# A minibinder against a halobacterial output domain

The target, a Halobacterial output domain-containing protein from Halobacteriales, has the sequence: MAVTETNATQLPRTDSDELCYRIVSAVAERRGVDADEIEDRLFDVVDVDALDRLLGGPASDAELEVSFTLAGVEVLVTADRTVLVTGVVE

The starting minibinder has the sequence: SPRIITIIVRLPPPLPPEEERRLIEEIIRVGLEILRPVIEIGNPIRSLTITVRRRGNRITITITLEYEPLPPELRRLRAALYRLRRRQ

Computed backbone of the complex, before any changes:
Amino acid sequence: MAVTETNATQLPRTDSDELCYRIVSAVAERRGVDADEIEDRLFDVVDVDALDRLLGGPASDAELEVSFTLAGVEVLVTADRTVLVTGVVE
Amino acid sequence: SPRIITIIVRLPPPLPPEEERRLIEEIIRVGLEILRPVIEIGNPIRSLTITVRRRGNRITITITLEYEPLPPELRRLRAALYRLRRRQ
């Protein structure tokens, strides 16, 4: 029996890259603002790798949700990395 | 204006008090790491407040960081340098 191995040369997309995409997309859509600008603002204020670590993080059966404000809207991220825009902050 | 991160923790089974305390301390530590870009980019920090509220099986940890935002062009430069240093 021969085992065939296929190697990808691309770097794999990380869970934090996907989380970043979800946050940026949700905020940009809600505000009607360019996603690149939202992404820059996100990286200025939130370490998304740390956020992803927290959501996956403590060794208990605890479920965590994190909310924060970005670009004048309130963002909620749940433990399964669902991203919701929950309100506008003036 | 303030940057507020609210972390809501739901504990379906109750934890022993010592384990709960350690969980809260860990969440605060990583929660502060979430805000590291604000600090490392060089925004002047006015205050940092951490509150913990427990109601039943829910613990709410609020981290409030007040800072003066840098001008946009300086912020972009500092943010780029910060991201470069973080890749070490």
């Amino acid at each position: 029996m021969a085992v065939t191995e296929t190697n990808a040369t691309q770097l794999p997309r990380t869970d934090s890259d996907e989380l970043c995409y979800r946050i940026v997309s949700a905020v940009a859509e809600r505000r009607g603002v360019d996603a690149d600008e939202i992404e820059d603002r996100l990286f200025d204020v939130v370490d998304v790798d740390a956020l992803d670590r927290l959501l996956g993080g403590p060794a208990s059966d605890a479920e965590l949700e994190v909310s924060f404000t970005l670009a004048g809207v309130e963002v909620l991220v749940t433990a399964d990395r669902t991203v919701l825009v929950t309100g506008v902050v003036e | 204006s303030p940057r507020i991160i609210t972390i809501i923790v739901r504990l379906p089974p109750p934890l022993p008090p010592e384990e709960e305390r350690r969980l809260i301390e860990e969440i605060i530590r990583v929660g502060l790491e979430i805000l590291r870009p604000v600090i490392e980019i060089g925004n002047p920090i006015r205050s940092l407040t951490i509150t913990v509220r427990r109601r039943g099986n829910r613990i709410t940890i609020t981290i409030t960081l007040e800072y003066e935002p840098l001008p946009p062009e300086l912020r972009r430069l500092r943010a780029a340098l910060y991201r470069l240093r973080r890749r070490q």

The site combines an exposed strand of the target, Glu63 to Thr69, with a neighboring stretch of helix and loop, where hydrophobic Val45, Val46, Leu51 and Leu54 lie among charged Asp44, Asp47 and Arg53. The binder pairs its first strand with the target's strand, lays its first helix across the hydrophobic residues, and reaches the aspartates with arginines from its second helix. All structures here are models, and every effect on binding is a prediction drawn from them, not a measurement. Each mutant is compared with the current lead, initially the starting design.

1. R10I and V30W in the binder give a mutant predicted to be on par with the current lead. On the first strand, Ile10 gives up the arginine's salt bridge to target Glu65 and its backbone hydrogen bond to Glu63. On the first helix, Trp30 keeps the valine's contact with target Leu54 and adds Arg53, which loses its salt bridge to binder Glu33. Added packing may offset the polar losses. Neither mutation is kept.

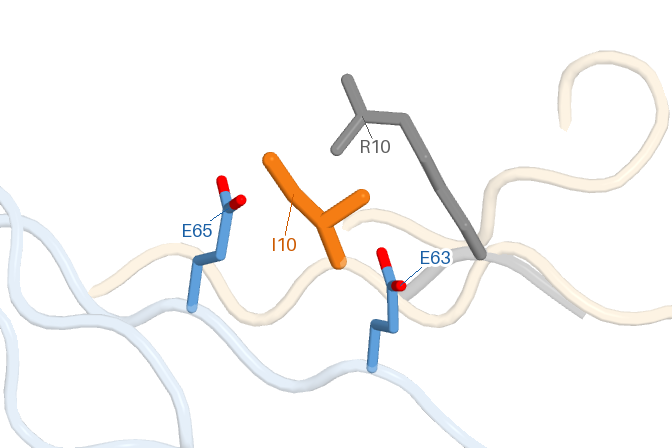
R10I near target Glu63 and Glu65, with the old binder overlaid on the new pose, the old side chain gray, the new one orange and target residues blue. In every panel, a dashed line is a polar contact in that particular model; some don't hold up in repeat predictions, and the text doesn't count them.

2. Engineered into the current lead, I34Y and P37I are predicted to loosen binding greatly. Binder Ile34 normally nestles among target Val46, Ala50, Leu51 and Leu54 and forms a backbone hydrogen bond with Asp47; tyrosine retains only Val46. Binder Pro37, further along the first helix, covers target Asp44 through Asp47, whereas isoleucine reaches only Asp47. The helix appears to lose its close fit, and the pair is discarded.

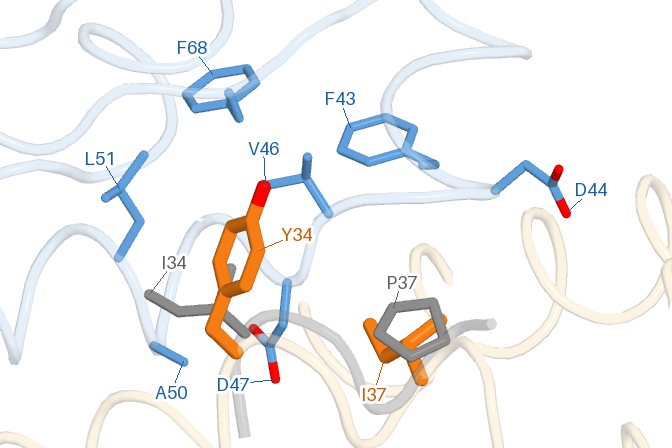
I34Y and P37I, with target Asp44, Val46, Asp47, Ala50 and Leu51.

3. Swapped into the current lead, I8N and Y67L leave predicted binding essentially unaltered. Binder residue 8 hydrogen bonds to target Glu65 through its backbone, which asparagine does as well as isoleucine. Binder Tyr67, on the third strand, only grazes target Val45, so leucine forfeits little by making no lasting contact. The lead stands.

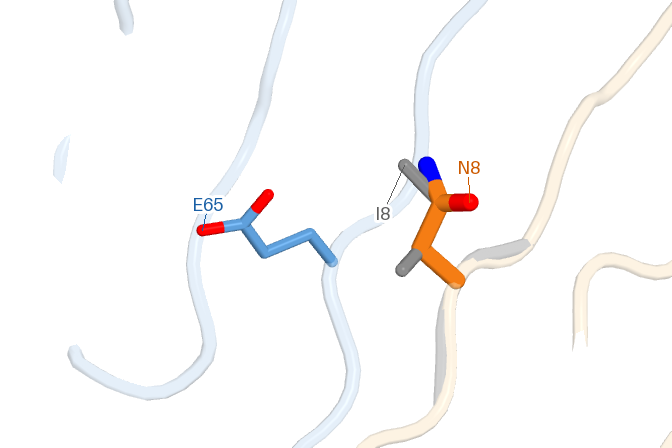
I8N beside target Glu65.

4. Put simply, I34Y alone makes the modeled binder stick much less tightly. Tyrosine still touches target Val46, Ala50 and Leu51 and reaches Val66, but loses Leu54 and the backbone bond to Asp47. Binder Ile7 also parts from target Leu64, and binder Ile27 from Leu54. The ring is probably too bulky for this hollow and displaces its neighbors, so Ile34 stays.

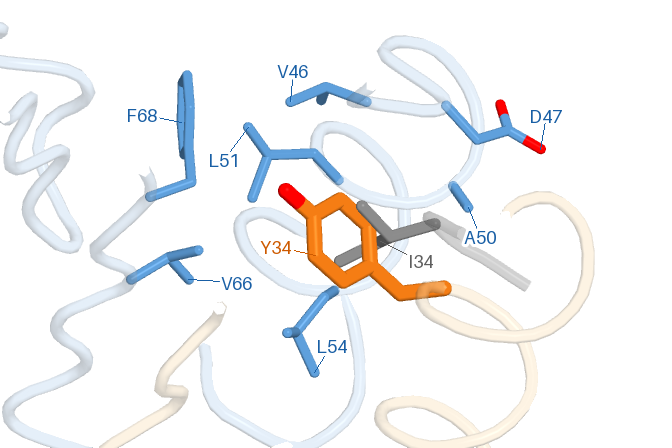
I34Y among target Val46, Asp47, Ala50, Leu51, Leu54 and Val66.

5. With E33Q and R75H, the binder is likely on par with the current lead. Gln33, on the first helix, hydrogen bonds to target Arg53, and His75, on the second, hydrogen bonds to and rests against target Asp44. Each replaces a salt bridge. Such ion pairs often contribute little when water competes for them, which may explain the tolerance. Neither change is adopted.

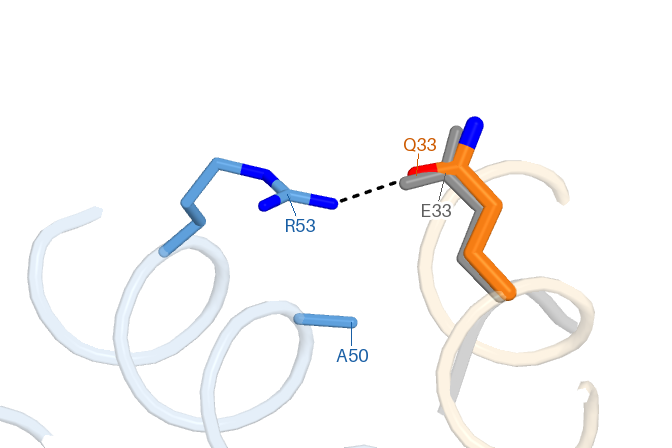
E33Q with target Ala50 and Arg53.

6. Introducing I7L and Y67A loosens predicted binding. From the paired strand, binder Ile7 contacts target Leu54, Leu64 and Val66, while leucine keeps only Val66. Ala67 loses the tyrosine's faint touch on target Val45. Beta-branched isoleucine suits a strand and may fill this space better, although trimming residue 67 to alanine could also unsettle the binder's fold. Both are dropped.

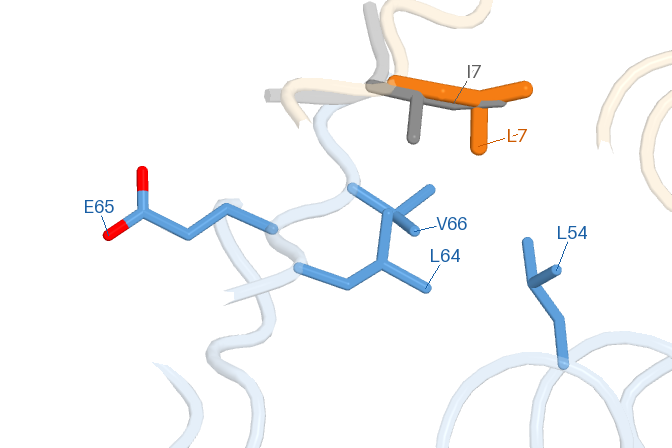
I7L facing target Leu54, Leu64 and Val66.

7. Swapped into the current lead, R3Q boosts predicted binding. At the start of the binder's first strand, glutamine does what arginine did, lying against target Val45 and hydrogen bonding to the backbone of Thr69. The side chain is shorter and neutral, but the contacts do not explain the gain. This mutant becomes the current lead.

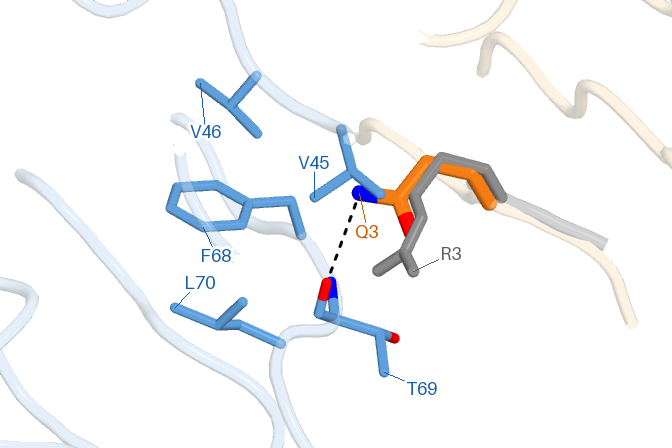
R3Q near target Val45, Phe68 and Thr69.

8. I34Y, now alongside Gln3, makes the binder stick far less tightly in the prediction. Tyrosine again reaches target Val66 and loses the isoleucine's backbone bond to Asp47. Binder Ile27 leaves target Leu54, and Gln3 loses its bond to Thr69. The repeated result supports a size limit at position 34, and the lead keeps isoleucine.

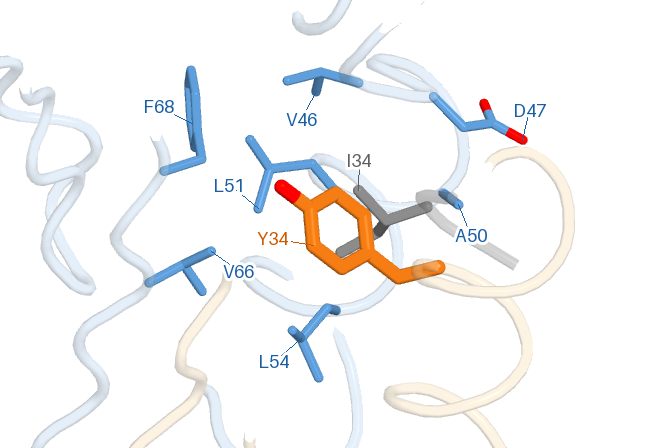
I34Y in the Gln3 binder, with target Val46, Asp47, Ala50, Leu51 and Val66.

9. Q3S and I5T together yield what is likely a better binder than the current lead. Ser3 gives up the glutamine's contact with target Val45 and only brushes Thr69. Further along the strand, Thr5 settles against target Phe68, which isoleucine had merely skimmed, and binder Pro12 gains contact with the target's Asp61 and Ala62. Threonine keeps a strand-favoring branch with less bulk, perhaps letting the strands seat better. Both mutations are carried forward.

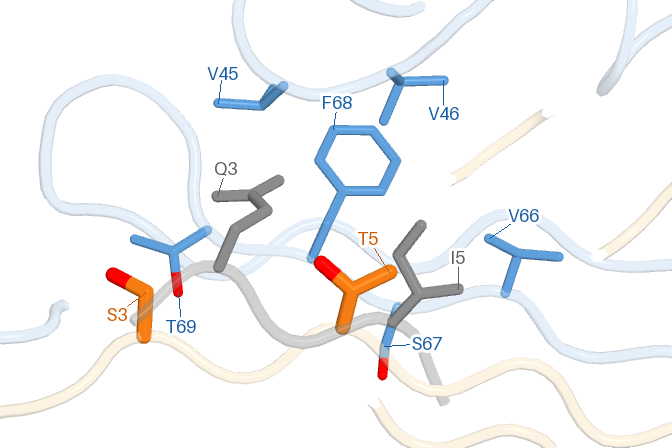
Q3S and I5T, with target Val45, Val66, Ser67, Phe68 and Thr69.

10. Engineered into the new lead, S3R preserves predicted binding. Arginine lies against target Thr69, which serine hardly reached, to no evident benefit. This mutant differs from the starting design only by I5T, yet matches a lead that has improved twice. That points to Thr5 as the main source of the gain, with position 3 mattering little once it is present. Ser3 remains.

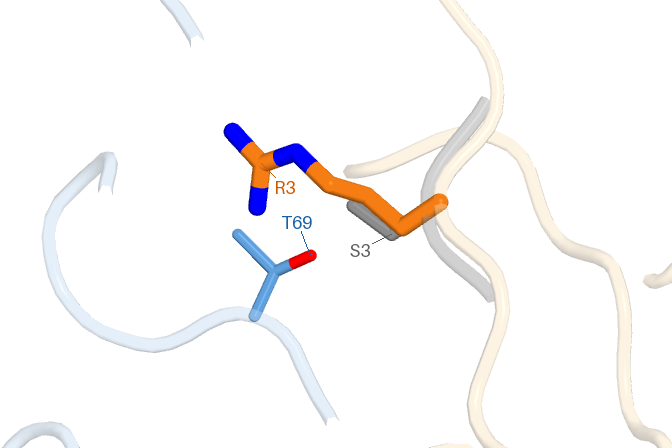
S3R beside target Thr69.

11. Swapped in together, L11Q and R83M impair modeled binding. Binder residue 11, in the loop after the first strand, makes only glancing contacts in either form, but with glutamine the flanking Arg10 loses its salt bridge to target Glu63 and Pro12 leaves Ala62. On the second helix, Met83 trades a salt bridge to target Asp44 for contact with Phe43. A disturbed loop or the missing charge could be responsible, and neither mutation is retained.

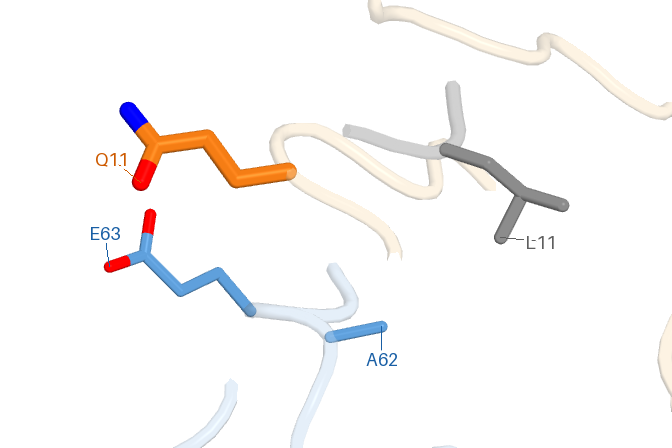
L11Q near target Ala62 and Glu63, with the old binder overlaid on the new pose.

12. E33K is expected to leave the binder sticking just as before. Lysine replaces the salt bridge to target Arg53 with a nearby like charge, while binder Val30 gains contact with Arg53 and binder Pro37 with Val45. Since even charge reversal is tolerated, this ion pair seems dispensable. The lead is unchanged.

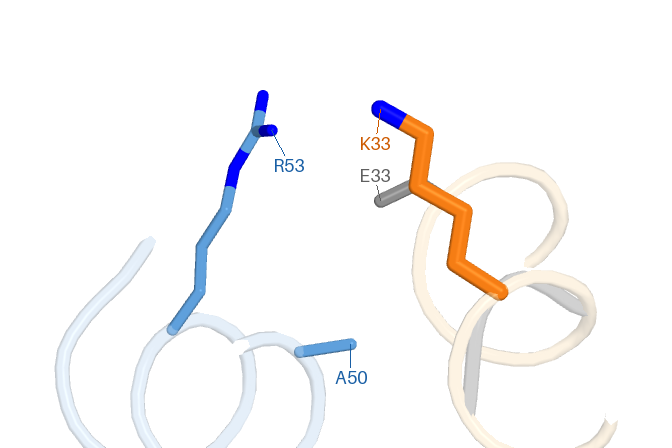
E33K with target Ala50 and Arg53.

13. R75T and R86H in the binder's second helix are likely on par with the current lead. Thr75 rests against target Asp44 without the arginine's salt bridge, but also removes a positive charge from beside target Arg41, so the effects may cancel. His86 sheds only a marginal contact with target Asp47. The lead retains both arginines.

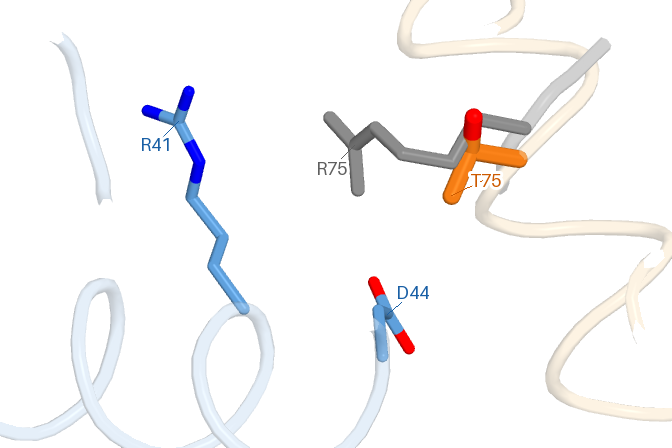
R75T with target Arg41 and Asp44.

14. Built into the current lead, I8V and V38L loosen predicted binding. Binder Val8 keeps the backbone bond to target Glu65, and Leu38, on the first helix, still meets target Val45, so the contacts offer no clear cause. The earlier tolerance of asparagine at position 8 casts some suspicion on the larger side chain at 38, but neither mutation is tested alone. Both are set aside.

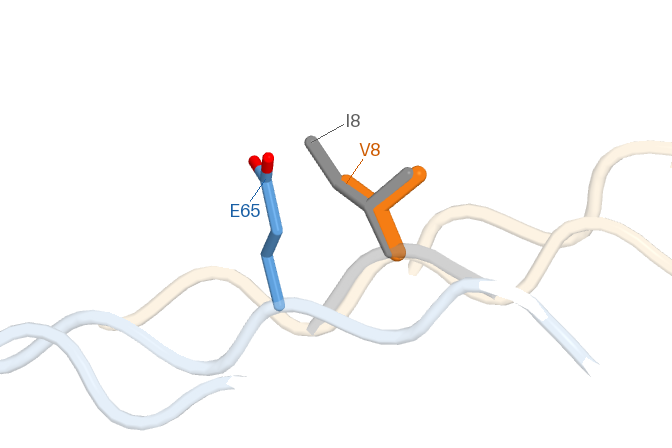
I8V beside target Glu65.

15. Exchanged into the first helix, V30I and R36E do not appreciably alter computed binding. Ile30 keeps the valine's contacts with target Ala50 and Leu54 and extends to Pro58. Glu36 places a negative charge near target Asp47, which arginine had only skirted. Extra packing may balance mild repulsion, or both may be unimportant. The lead stays.

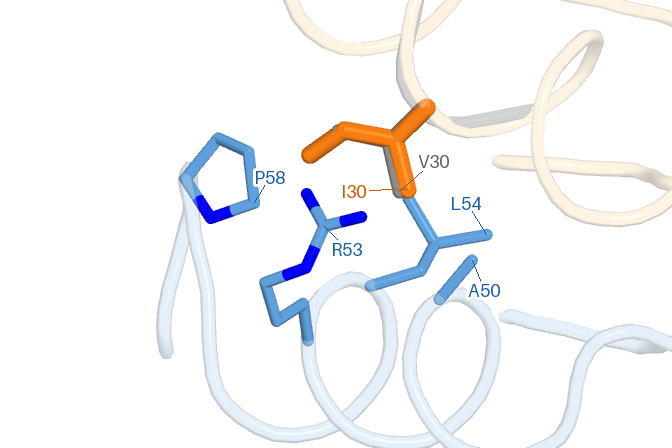
V30I with target Ala50, Arg53, Leu54 and Pro58.

16. P12D and R75M make the modeled binder stick less tightly. Asp12 exchanges the proline's packing against target Asp61 and Ala62 for a backbone bond to Ala62, and brings its charge close to Glu63. Met75 touches target Asp44 without a salt bridge. The pose shifts and the strands pair in a different register, with binder Ile8 replacing Thr6 opposite target Ser67. Because position 75 has accepted histidine and threonine, Asp12 is the likelier cause, though unproven. The pair is rejected.

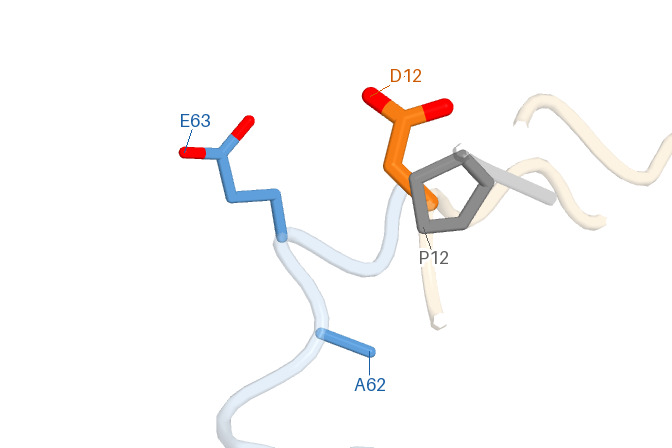
P12D near target Ala62 and Glu63, with the old binder overlaid on the new pose.

17. With L11F and I34L, the mutant is likely a poorer binder than the current lead. Phe11 makes no stable contact with the target loop that leucine grazed. Leu34 keeps its hold on target Asp47 and Leu51 but trades Ala50 and Leu54 for Val46 and Val66. The binder's first strand also loses contacts with target Val66, Ser67 and Phe68. Either mutation could be shifting the fit, and neither is kept.

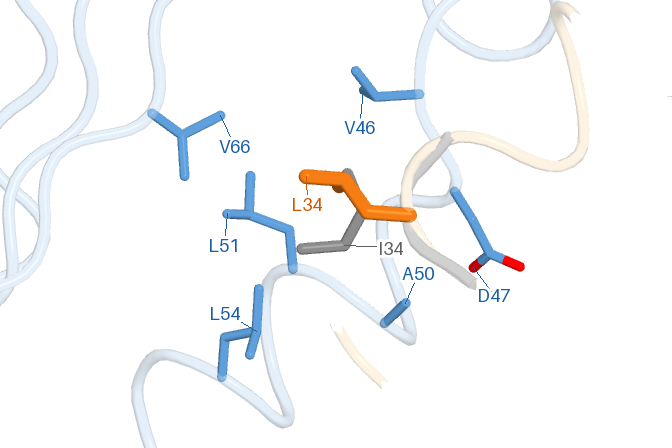
I34L among target Val46, Asp47, Ala50, Leu51, Leu54 and Val66.

18. Engineered into the current lead, P37W is predicted to loosen binding sharply. Proline fits against target Asp44, Val46 and Asp47, whereas tryptophan keeps only Asp47, and binder Arg83 switches its salt bridge from target Asp44 to Asp40. The large indole probably prevents the helix from approaching closely. Pro37 is retained.

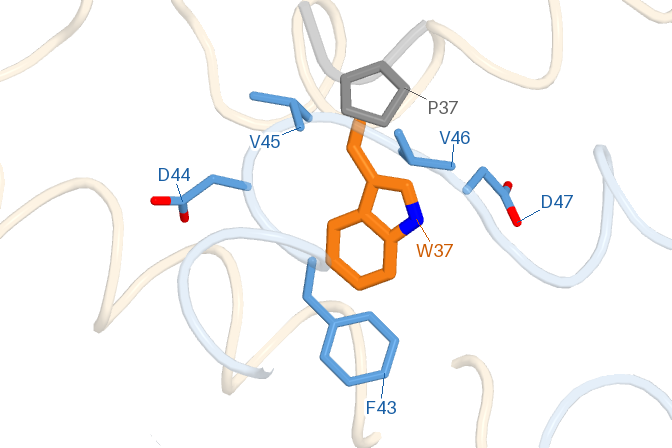
P37W with target Phe43, Asp44, Val45, Val46 and Asp47.

The best design overall is mutant 9, which differs from the start by R3S and I5T and is predicted, with a confidently modeled interface, to bind far better. Its sequence is: SPSITTIIVRLPPPLPPEEERRLIEEIIRVGLEILRPVIEIGNPIRSLTITVRRRGNRITITITLEYEPLPPELRRLRAALYRLRRRQ

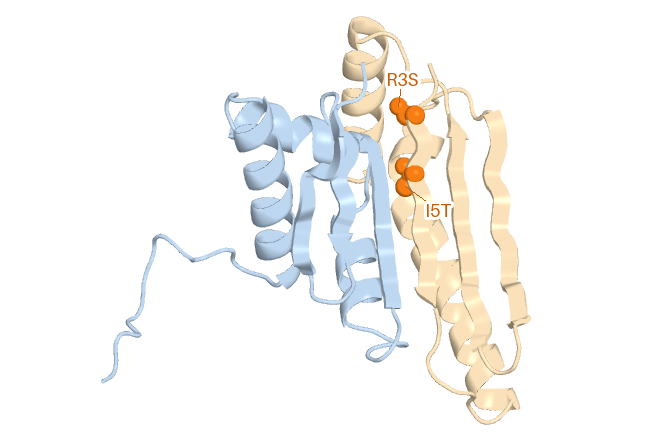
The final complex, with the target pale blue, the binder pale orange and the side chains that differ from the start as orange spheres.

For this target, the predictions favor a paired strand beside a closely fitted helix. Binder residues 6, 8 and 10 supply backbone bonds to target Ser67, Glu65 and Glu63, while a compact threonine at 5 meets Phe68 and branched hydrophobic residues at 7 and 9 cover Val66 and Leu64. On the helix, the models prefer isoleucine at 34 against target Ala50, Leu51 and Leu54, and proline at 37 against the segment from Asp44 to Asp47. Binder Val38, Leu11, Pro12 and Arg83 are also worth keeping, though the evidence comes only from double mutants.

Positions 30, 33 and 75 are more permissive, as is position 3 once Thr5 is present, and the salt bridges from 33 and 75 appear replaceable. The clearest things to avoid are large aromatic side chains at 34 and 37 and, more tentatively, a negative charge at 12 beside target Glu63.